The target was a staphylococcal nuclease homologue from Photobacterium, possibly a single domain of it. The site comprised a hydrophobic helix at its amino terminus, the loop that follows, and an arginine-bearing patch farther along the chain. All the structures were predicted, and the outcomes were computed from them rather than measured.

The target's sequence: MKIRTLLYVLISTFFVSSAFAQPNLITISPRQITSVYDGDTFRAYLPGITPQDKQSTRIRIRHIDTPEIKGQCVYEKDLAAKARGYGMELLTGSRSITLSQLGRDRYGRLLATVTLNGNISYANKMLSAGLARPYEGGRRNSWCHAK

The starting binder, with three helices: DDDDDDEAEAAFKAFMKENGEKFVDLIERELTKPNLTPKEMAEKLVKLQHAFERLFAKFLEKMKEKGKPIDSKYYWDQAEKKIKKAFQ

Predicted complex (target, then binder):
Amino acid sequence: MKIRTLLYVLISTFFVSSAFAQPNLITISPRQITSVYDGDTFRAYLPGITPQDKQSTRIRIRHIDTPEIKGQCVYEKDLAAKARGYGMELLTGSRSITLSQLGRDRYGRLLATVTLNGNISYANKMLSAGLARPYEGGRRNSWCHAK
Amino acid sequence: DDDDDDEAEAAFKAFMKENGEKFVDLIERELTKPNLTPKEMAEKLVKLQHAFERLFAKFLEKMKEKGKPIDSKYYWDQAEKKIKKAFQ
Repeated sequence: MKIRTLLYVLISTFFVSSAFAQPNLITISPRQITSVYDGDTFRAYLPGITPQDKQSTRIRIRHIDTPEIKGQCVYEKDLAAKARGYGMELLTGSRSITLSQLGRDRYGRLLATVTLNGNISYANKMLSAGLARPYEGGRRNSWCHAK
Repeated sequence: DDDDDDEAEAAFKAFMKENGEKFVDLIERELTKPNLTPKEMAEKLVKLQHAFERLFAKFLEKMKEKGKPIDSKYYWDQAEKKIKKAFQ
């Protein structure tokens, strides 16, 4: 019988149409960026996503890990500053920023794939510049050399 | 803060255990009644949606009152996964 399949489809509509749900894709202008924390994390006001009582949503960029600003060694801190600066140039110098493959982690960050100007992968730019590593979740490898 | 995250996950699991199975049963009962027109089915679906949204909103407020506010979008997605699994 197909009744349970029908219910599955109807319930999907139920959840997707809720004000608690988030869209799958949004395109914003660089003017909506409120801050850039590091190479893989920034904040922006996202119409229809950012709650009315909040000024911004924290966005974690999928597929990459960048060095932390508060890293454990000089190498990591220096590379983090470069990654943040390049990331800021990419984001603020774009005409449009598309956030896709949207998800949430339990800390409230919006997980997103970031496309600039309709066709430029932010993650690939960071990887090509040597300012990020591939990352799909889980344990983060150190940016510091063991000695 | 790590303790707060674990507590939020445990509270959500308890919420879904207490409410999720009952809501699955309610969905199945209401949407499989004989002779439902498409209009009647749509109206029931809206009522069911609002009912679960109210339960979920109460859960969120309870966590906020405990000083442990949680991300509604993340836990709404988790609730969807658990309820839909019952119909796979």

We scored binder glutamate 9 to aspartate with phenylalanine 56 to histidine, and the predicted verdict was a loss. Glu9, in the first helix, had grazed target Arg106, while Phe56, in the second, had rested against target Phe20. The variant could not be placed confidently. A more polar ring may have suited Phe20 less well, though neither change was tested alone.

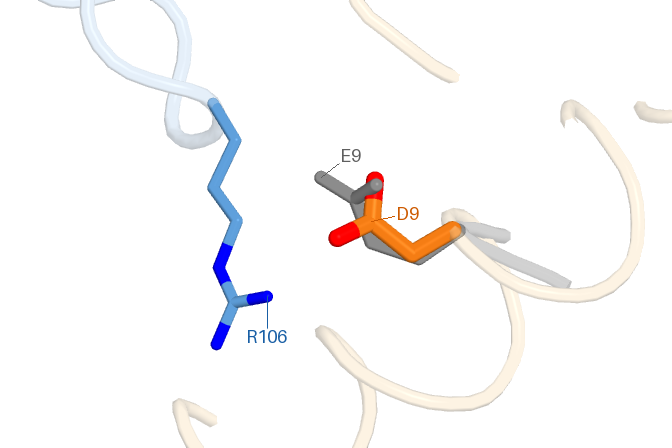
Glutamate 9 to aspartate near target Arg106, overlaid on the earlier pose, with the old side chain gray, the new one orange and target residues blue. Each close-up shows one of several predicted models, with close polar atoms joined by dashes; the text follows the consensus of the predictions, so the two can differ.

Next came aspartate 5 to glutamine with lysine 73 to glutamine, a large predicted improvement on the best design so far. Gln5 kept its predecessor's contacts with target Arg106 and Tyr107. In the third helix, Lys73 had hydrogen-bonded to the backbone of target Ala19, Phe20 and Ala21, whereas Gln73 lay against target Gln22. Meanwhile, binder Asp2 gained a hydrogen bond to Tyr107, and binder Asp6 a salt bridge to Arg106. Better seating of the binder's acidic end may explain the gain. Both changes were carried forward.

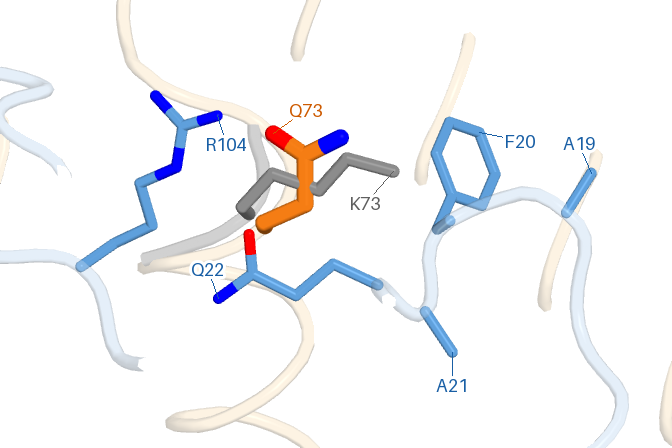
Lysine 73 to glutamine, with target Ala19 through Gln22 and Arg104.

Honestly, aspartate 2 to glutamate with phenylalanine 23 to alanine looked like a big step backward in the prediction. Asp2 had bonded to target Arg106 and Tyr107, and Phe23, also in the first helix, had met target Phe14. No reliable pose emerged. Glutamate kept the charge but lengthened its reach, while alanine removed an aromatic surface; either could have mattered.

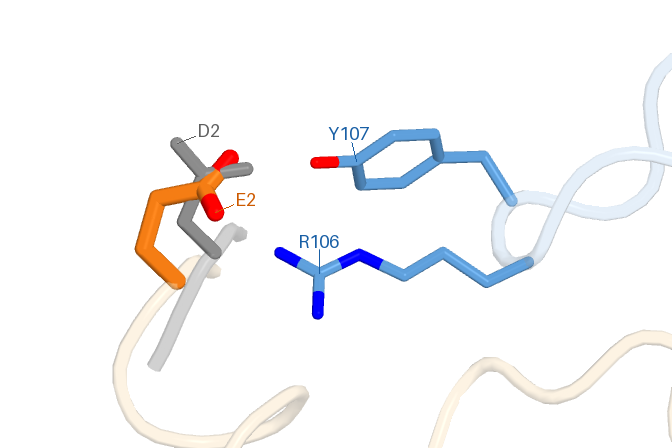
Aspartate 2 to glutamate, overlaid on the earlier pose, with target Arg106 and Tyr107.

With isoleucine 27 to asparagine and alanine 79 to tryptophan in place, the binder was predicted to fall far short of the best design so far. Ile27 had covered target Ile11, and Ala79 had just brushed target Phe15. The binding arrangement became uncertain. Plausibly, an amide was a poor partner for isoleucine, or tryptophan overcrowded the third helix's face.

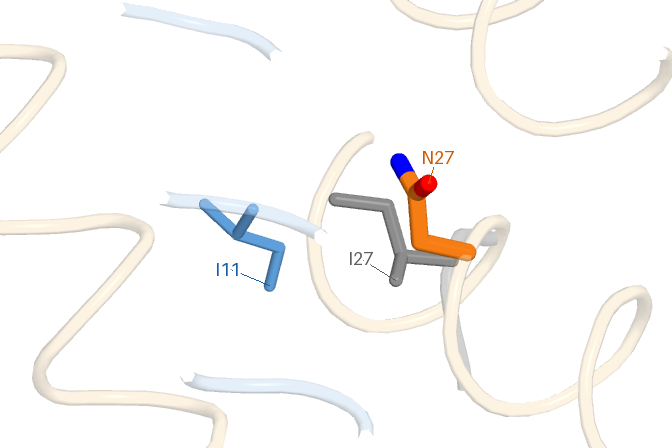
Isoleucine 27 to asparagine beside target Ile11, overlaid on the earlier pose.

For glutamate 9 to tyrosine with glutamine 49 to methionine, the computed verdict was a heavy loss. Tyr9 still touched target Arg106 but could not keep the salt bridge Glu9 had by then formed. In the second helix, Met49 stayed against target Phe14 but gave up glutamine's hydrogen bonds to that residue's backbone and to target Ser17. Binder Leu45 and Phe52 also left Phe14. Polar bonds seem to have been surrendered for too little new packing.

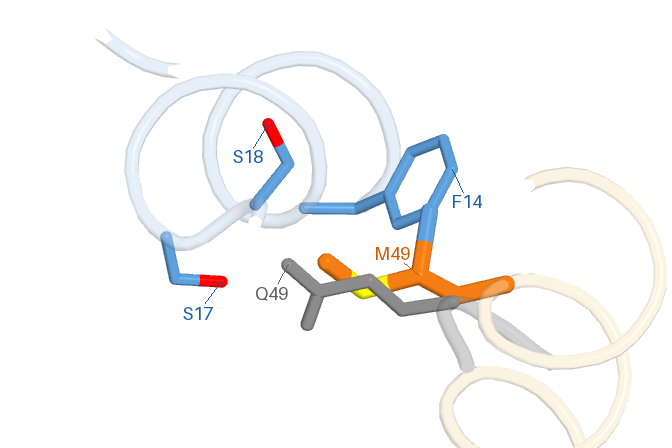
Glutamine 49 to methionine, with target Phe14, Ser17 and Ser18.

Then came glutamine 49 to arginine with phenylalanine 87 to isoleucine, a steep predicted regression. Phe87, at the end of the third helix, had spanned target Leu7, Tyr8 and Ile11. The model offered no dependable placement. Isoleucine may have been too small for that patch, and arginine would have brought a charge up against target Phe14.

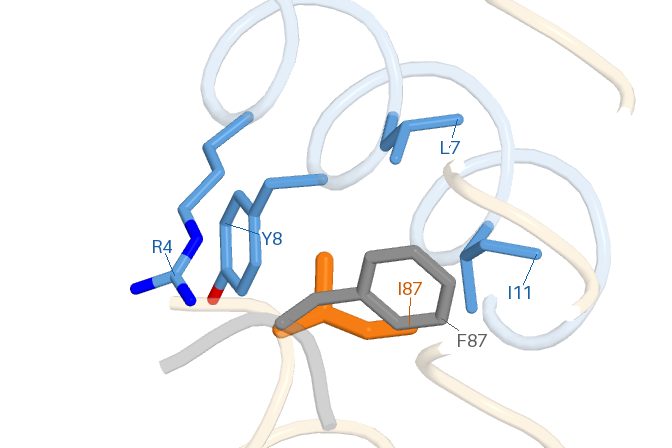
Phenylalanine 87 to isoleucine, with target Arg4, Leu7, Tyr8 and Ile11.

The variant with glutamine 73 to tryptophan and glutamate 80 to isoleucine looked much worse in the model. Trp73 reached beyond target Gln22 to Ala21, Pro23 and Ile49, and Ile80 kept glutamate's contact with target Phe15. However, binder Asp2 lost its bond to target Tyr107, and binder Phe23 moved from target Phe14 to Phe15. The wider local contact apparently came with a less favorable fit elsewhere.

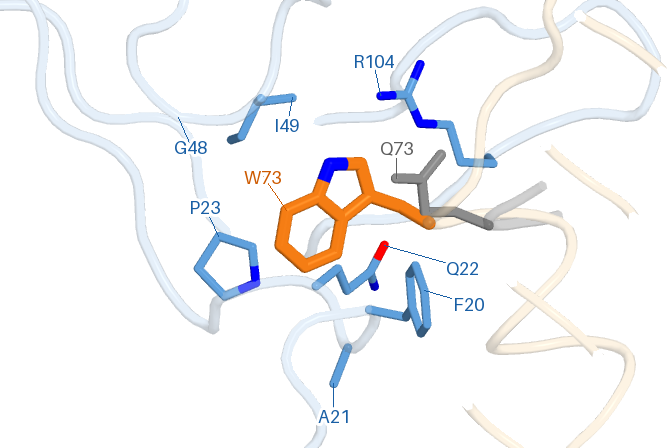
Glutamine 73 to tryptophan, with target residues including Ala21, Gln22, Pro23 and Ile49.

With leucine 48 to isoleucine, glutamate 80 to tryptophan and glutamine 88 to asparagine, the binder was predicted to underperform the best design so far. Position 48 lost its faint touch on target Phe14, while Trp80 and the terminal Asn88 retained target Phe15 and Tyr8, respectively. Binder Phe23 left Phe14, and binder Gln49 lost its hydrogen bonds. Disturbance around Phe14 may have been the cost, although binder Val46 now reached it.

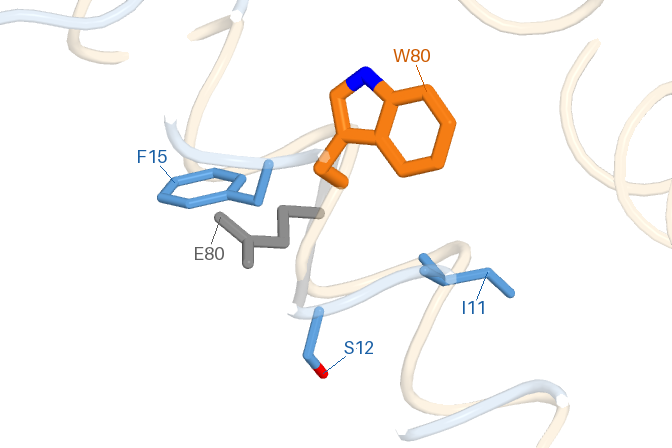
Glutamate 80 to tryptophan, with target Ile11, Ser12 and Phe15.

We scored glutamate 9 to isoleucine, phenylalanine 23 to tyrosine and tryptophan 76 to leucine as a large predicted loss. Trp76, in the third helix, had touched target Phe14, Phe15, Ser18, Phe20 and Ala21, and hydrogen-bonded to the Phe15 backbone. No convincing complex formed in the model. Leucine could supply neither that breadth nor the ring's hydrogen-bond donor, but the variant also removed the charge facing target Arg106 and added a hydroxyl near Phe14.

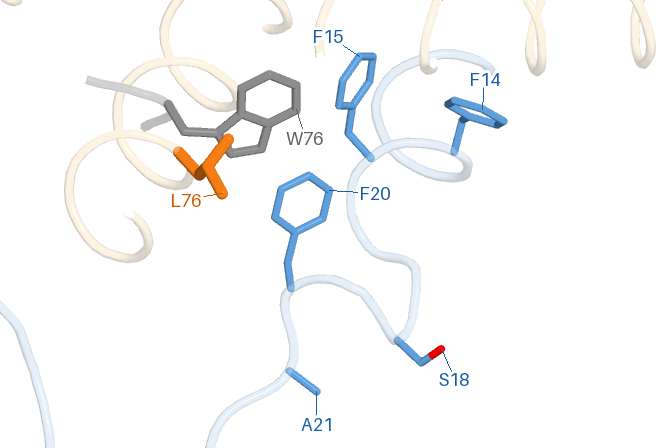
Tryptophan 76 to leucine, with target Phe14, Phe15, Ser18, Phe20 and Ala21.

Next, aspartate 71 to leucine, glutamate 80 to alanine and lysine 84 to isoleucine gave a predicted regression. Leu71, in the loop before the third helix, stayed near target Arg104 without aspartate's salt bridge. Ala80 still met target Phe15. Ile84 kept target Tyr8 and Ser12 and gained Phe15, but lost Ile11 and lysine's hydrogen bond to Ser12. Binder Asp6 also lost its salt bridge to target Arg106, so weaker charge pairing was a plausible cause.

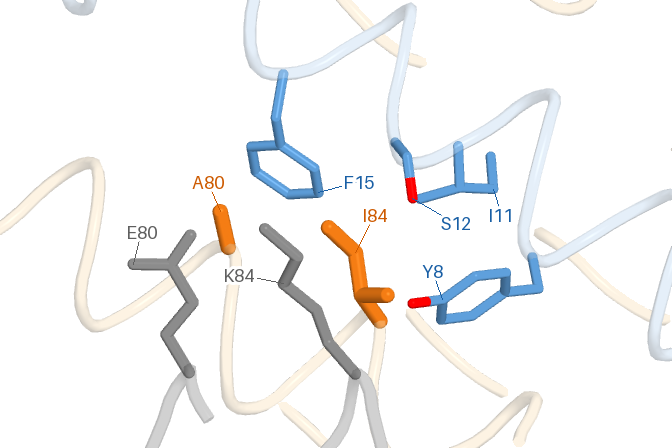
Lysine 84 to isoleucine and glutamate 80 to alanine, with target Tyr8, Ile11, Ser12 and Phe15.

Threonine 32 to isoleucine, leucine 45 to arginine and glutamine 73 to glutamate looked like a long step backward in the calculation. Thr32, in a loop, had touched target Ile3; Leu45 had sat against target Leu10 and Phe14; and Gln73 had met target Gln22. The pose was left unresolved. Burying arginine against that greasy helix would probably be costly, though this variant did not isolate it.

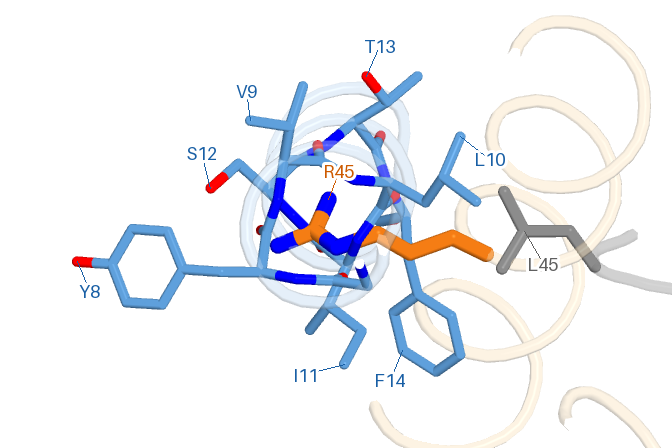
Leucine 45 to arginine, overlaid on the earlier pose, with target Leu7 through Phe14.

With glutamine 5 to aspartate, isoleucine 27 to glycine and glutamine 73 to lysine, the binder was predicted to trail the best design so far badly. Positions 5 and 73 were back to their starting residues. Lys73 regained a backbone bond to target Ala21, but Asp5 made no steady contact, and binder Asp2 and Asp6 lost their respective bonds to target Tyr107 and Arg106. Gly27 had no side chain for target Ile11. Both parts of the site appeared to suffer.

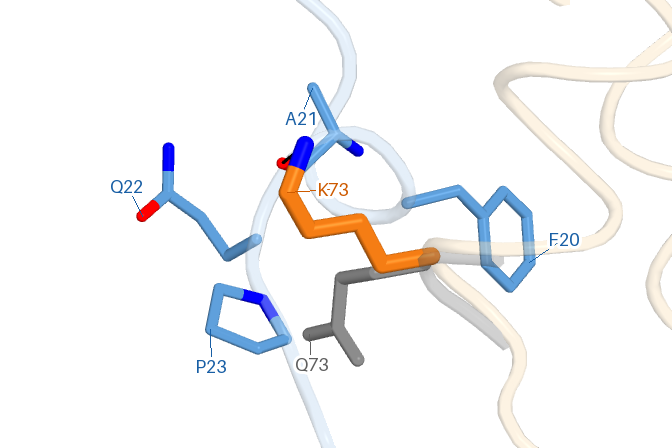
Glutamine 73 to lysine, with the old binder overlaid on the new pose and target Phe20 through Pro23.

For glutamate 28 to phenylalanine with glutamine 49 to methionine, the predicted verdict was a large loss. Glu28, in the first helix, had only skimmed target Leu7, although it had paired with target Arg4 in the starting design. There was no trustworthy pose to inspect. Methionine again removed the amide that bonded to target Phe14 and Ser17, but its share of the loss remained unknown.

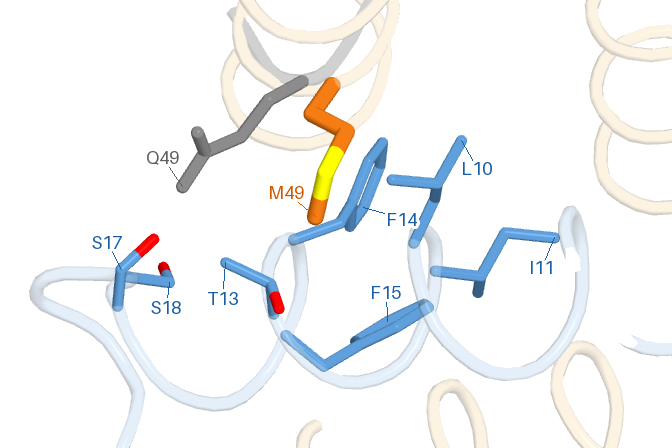
Glutamine 49 to methionine, overlaid on the earlier pose, with target residues including Phe14, Ser17 and Ser18.

Then came glutamine 5 to histidine, glutamate 9 to arginine and phenylalanine 87 to isoleucine, a sharp computed regression. His5 shifted off target Arg106, touching Tyr107 and Gly108. Arg9 replaced a salt bridge with a like charge that scarcely reached Arg106. Ile87 held target Ile11 but let go of Leu7 and Tyr8. Charge repulsion and reduced hydrophobic coverage could both have contributed.

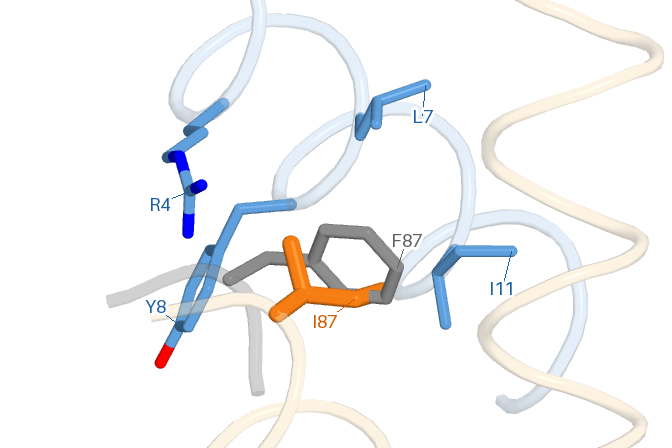
Phenylalanine 87 to isoleucine, with the old binder overlaid on the new pose and target Arg4, Leu7, Tyr8 and Ile11.

Frankly, glutamine 73 to serine with tyrosine 74 to phenylalanine looked far worse in the prediction. Ser73 still touched target Gln22. Tyr74 had lain along target Arg104, Asp105 and Arg106, whereas Phe74 reached only Arg104, and binder Gln5 came away from target Arg106 and Tyr107. Tyrosine's hydroxyl may have suited this polar patch, though the shorter serine could also have altered the fit.

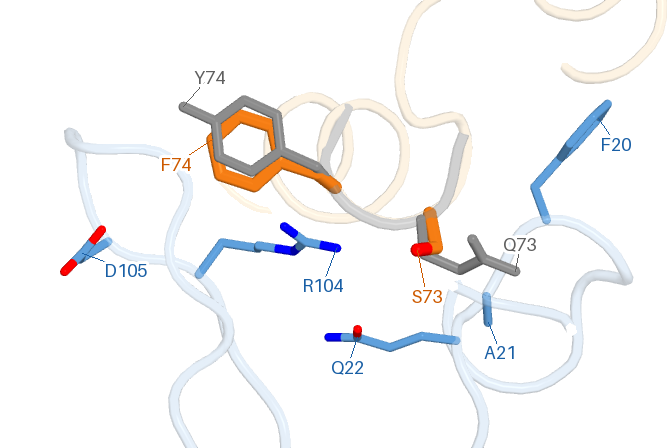
Tyrosine 74 to phenylalanine and glutamine 73 to serine, with the old binder overlaid on the new pose and target Phe20 through Gln22, Arg104 and Asp105.

With aspartate 6 to serine, serine 72 to glutamine and glutamate 80 to leucine, the binder was predicted to do much worse than the best design so far. Asp6 had paired with target Arg106, Ser72 had sat against target Phe20, and Glu80 against target Phe15. The variant found no assured position. Losing the charge or crowding Phe20 might explain that.

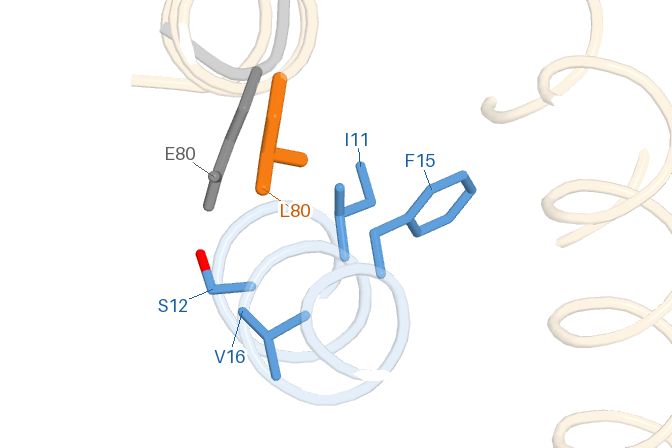
Glutamate 80 to leucine, with target Ile11, Ser12, Phe15 and Val16.

We scored leucine 60 to proline with glutamine 73 to glutamate, and the computed verdict was a severe loss. Leu60 had leaned on target Phe20, and Gln73 on target Gln22. The complex could not be modelled with confidence. Proline lacks the backbone hydrogen that a helix needs and may have distorted the second helix; the new charge at 73 was another suspect.

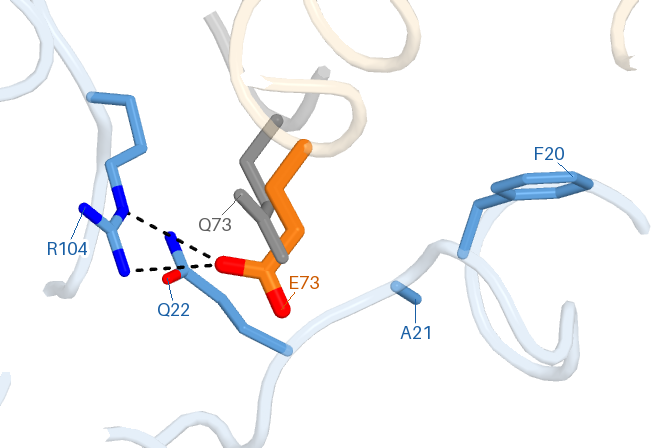
Glutamine 73 to glutamate, with target Phe20, Ala21, Gln22 and Arg104.

Next, isoleucine 27 to valine, alanine 57 to serine and lysine 84 to asparagine produced a large predicted regression. Ile27 and Lys84 had both reached target Ile11, with Lys84 also covering target Tyr8 and Ser12, while Ala57 had grazed target Phe20. The placement was again doubtful. Shortening both side chains may have left the target helix poorly covered.

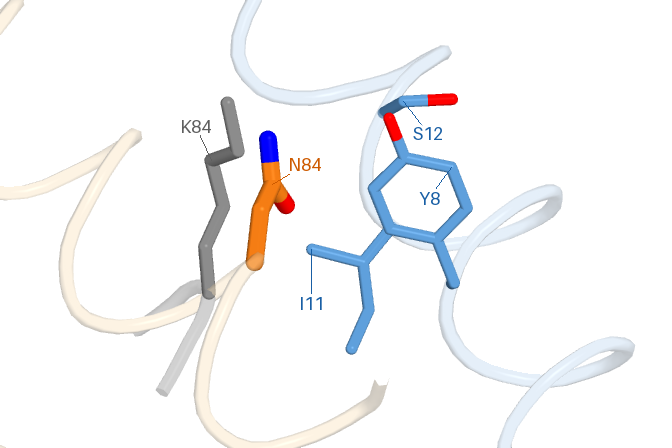
Lysine 84 to asparagine, with target Tyr8, Ile11 and Ser12.

Honestly, valine 46 to lysine, glutamine 49 to phenylalanine and lysine 84 to methionine looked like an improvement in the prediction. Lys46 reached target Phe14, where valine had made no lasting contact. Phe49 gave up glutamine's hydrogen bonds but spread across target Phe14, Phe15 and Ser18, perhaps repaying that loss as methionine at 49 had not. Met84 dropped the bond to target Ser12 but kept lysine's packing against Tyr8, Ile11 and Ser12 and added Phe15. Broader nonpolar coverage probably helped, even though binder Phe23 left Phe14. No change could be credited alone, and all three were kept.

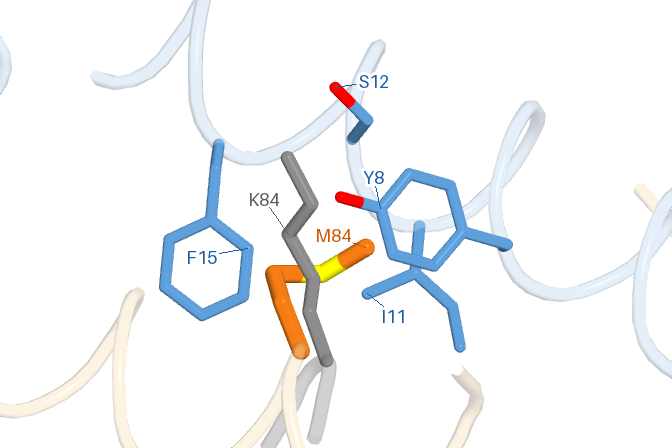
Lysine 84 to methionine, with target Tyr8, Ile11, Ser12 and Phe15.

That was the best design overall, with a confidently modelled interface and a predicted standing far above the start. It carried Gln5, Lys46, Phe49, Gln73 and Met84.

Its sequence: DDDDQDEAEAAFKAFMKENGEKFVDLIERELTKPNLTPKEMAEKLKKLFHAFERLFAKFLEKMKEKGKPIDSQYYWDQAEKKIMKAFQ

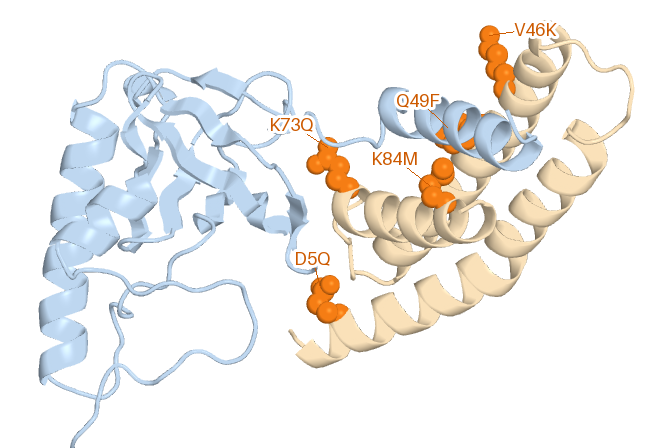
The whole final complex, with the target pale blue, the binder pale orange and the side chains that differ from the start as orange spheres.

So what did this target want? Since changes always came in groups, the lessons for individual positions were inferences. The predictions favored a hydrophobic cradle for the target's first helix. Binder Ile27, Leu31, Leu45 and Phe87 covered the stretch from target Leu7 to Phe14, with the long, unbranched Met84 extending to Phe15. Broad aromatic rings at binder 49 and 76 met target Phe15 and Ser18, while binder Trp76, Phe56 and Leu60 surrounded target Phe20.

Around the target's arginines, the predictions favored acids: binder Asp2, Asp6 and Glu9 for Arg106, Asp71 for Arg104, and Glu28 for Arg4. Neutral, polar-tipped side chains completed the patch, with glutamine at binder 5 and 73 and tyrosine at 74; in the final model, Gln73 also hydrogen-bonded to target Arg104.

The predictions argued against shrinking the hydrophobic anchors, putting arginine against the target helix, removing or reversing the acidic charges, and placing proline in a binder helix. Nor was extra hydrophobicity enough in itself, since every variant with a nonpolar replacement for binder Glu80 fared worse. The favored design widened its coverage of the target helix while keeping its salt bridges to the target's arginines.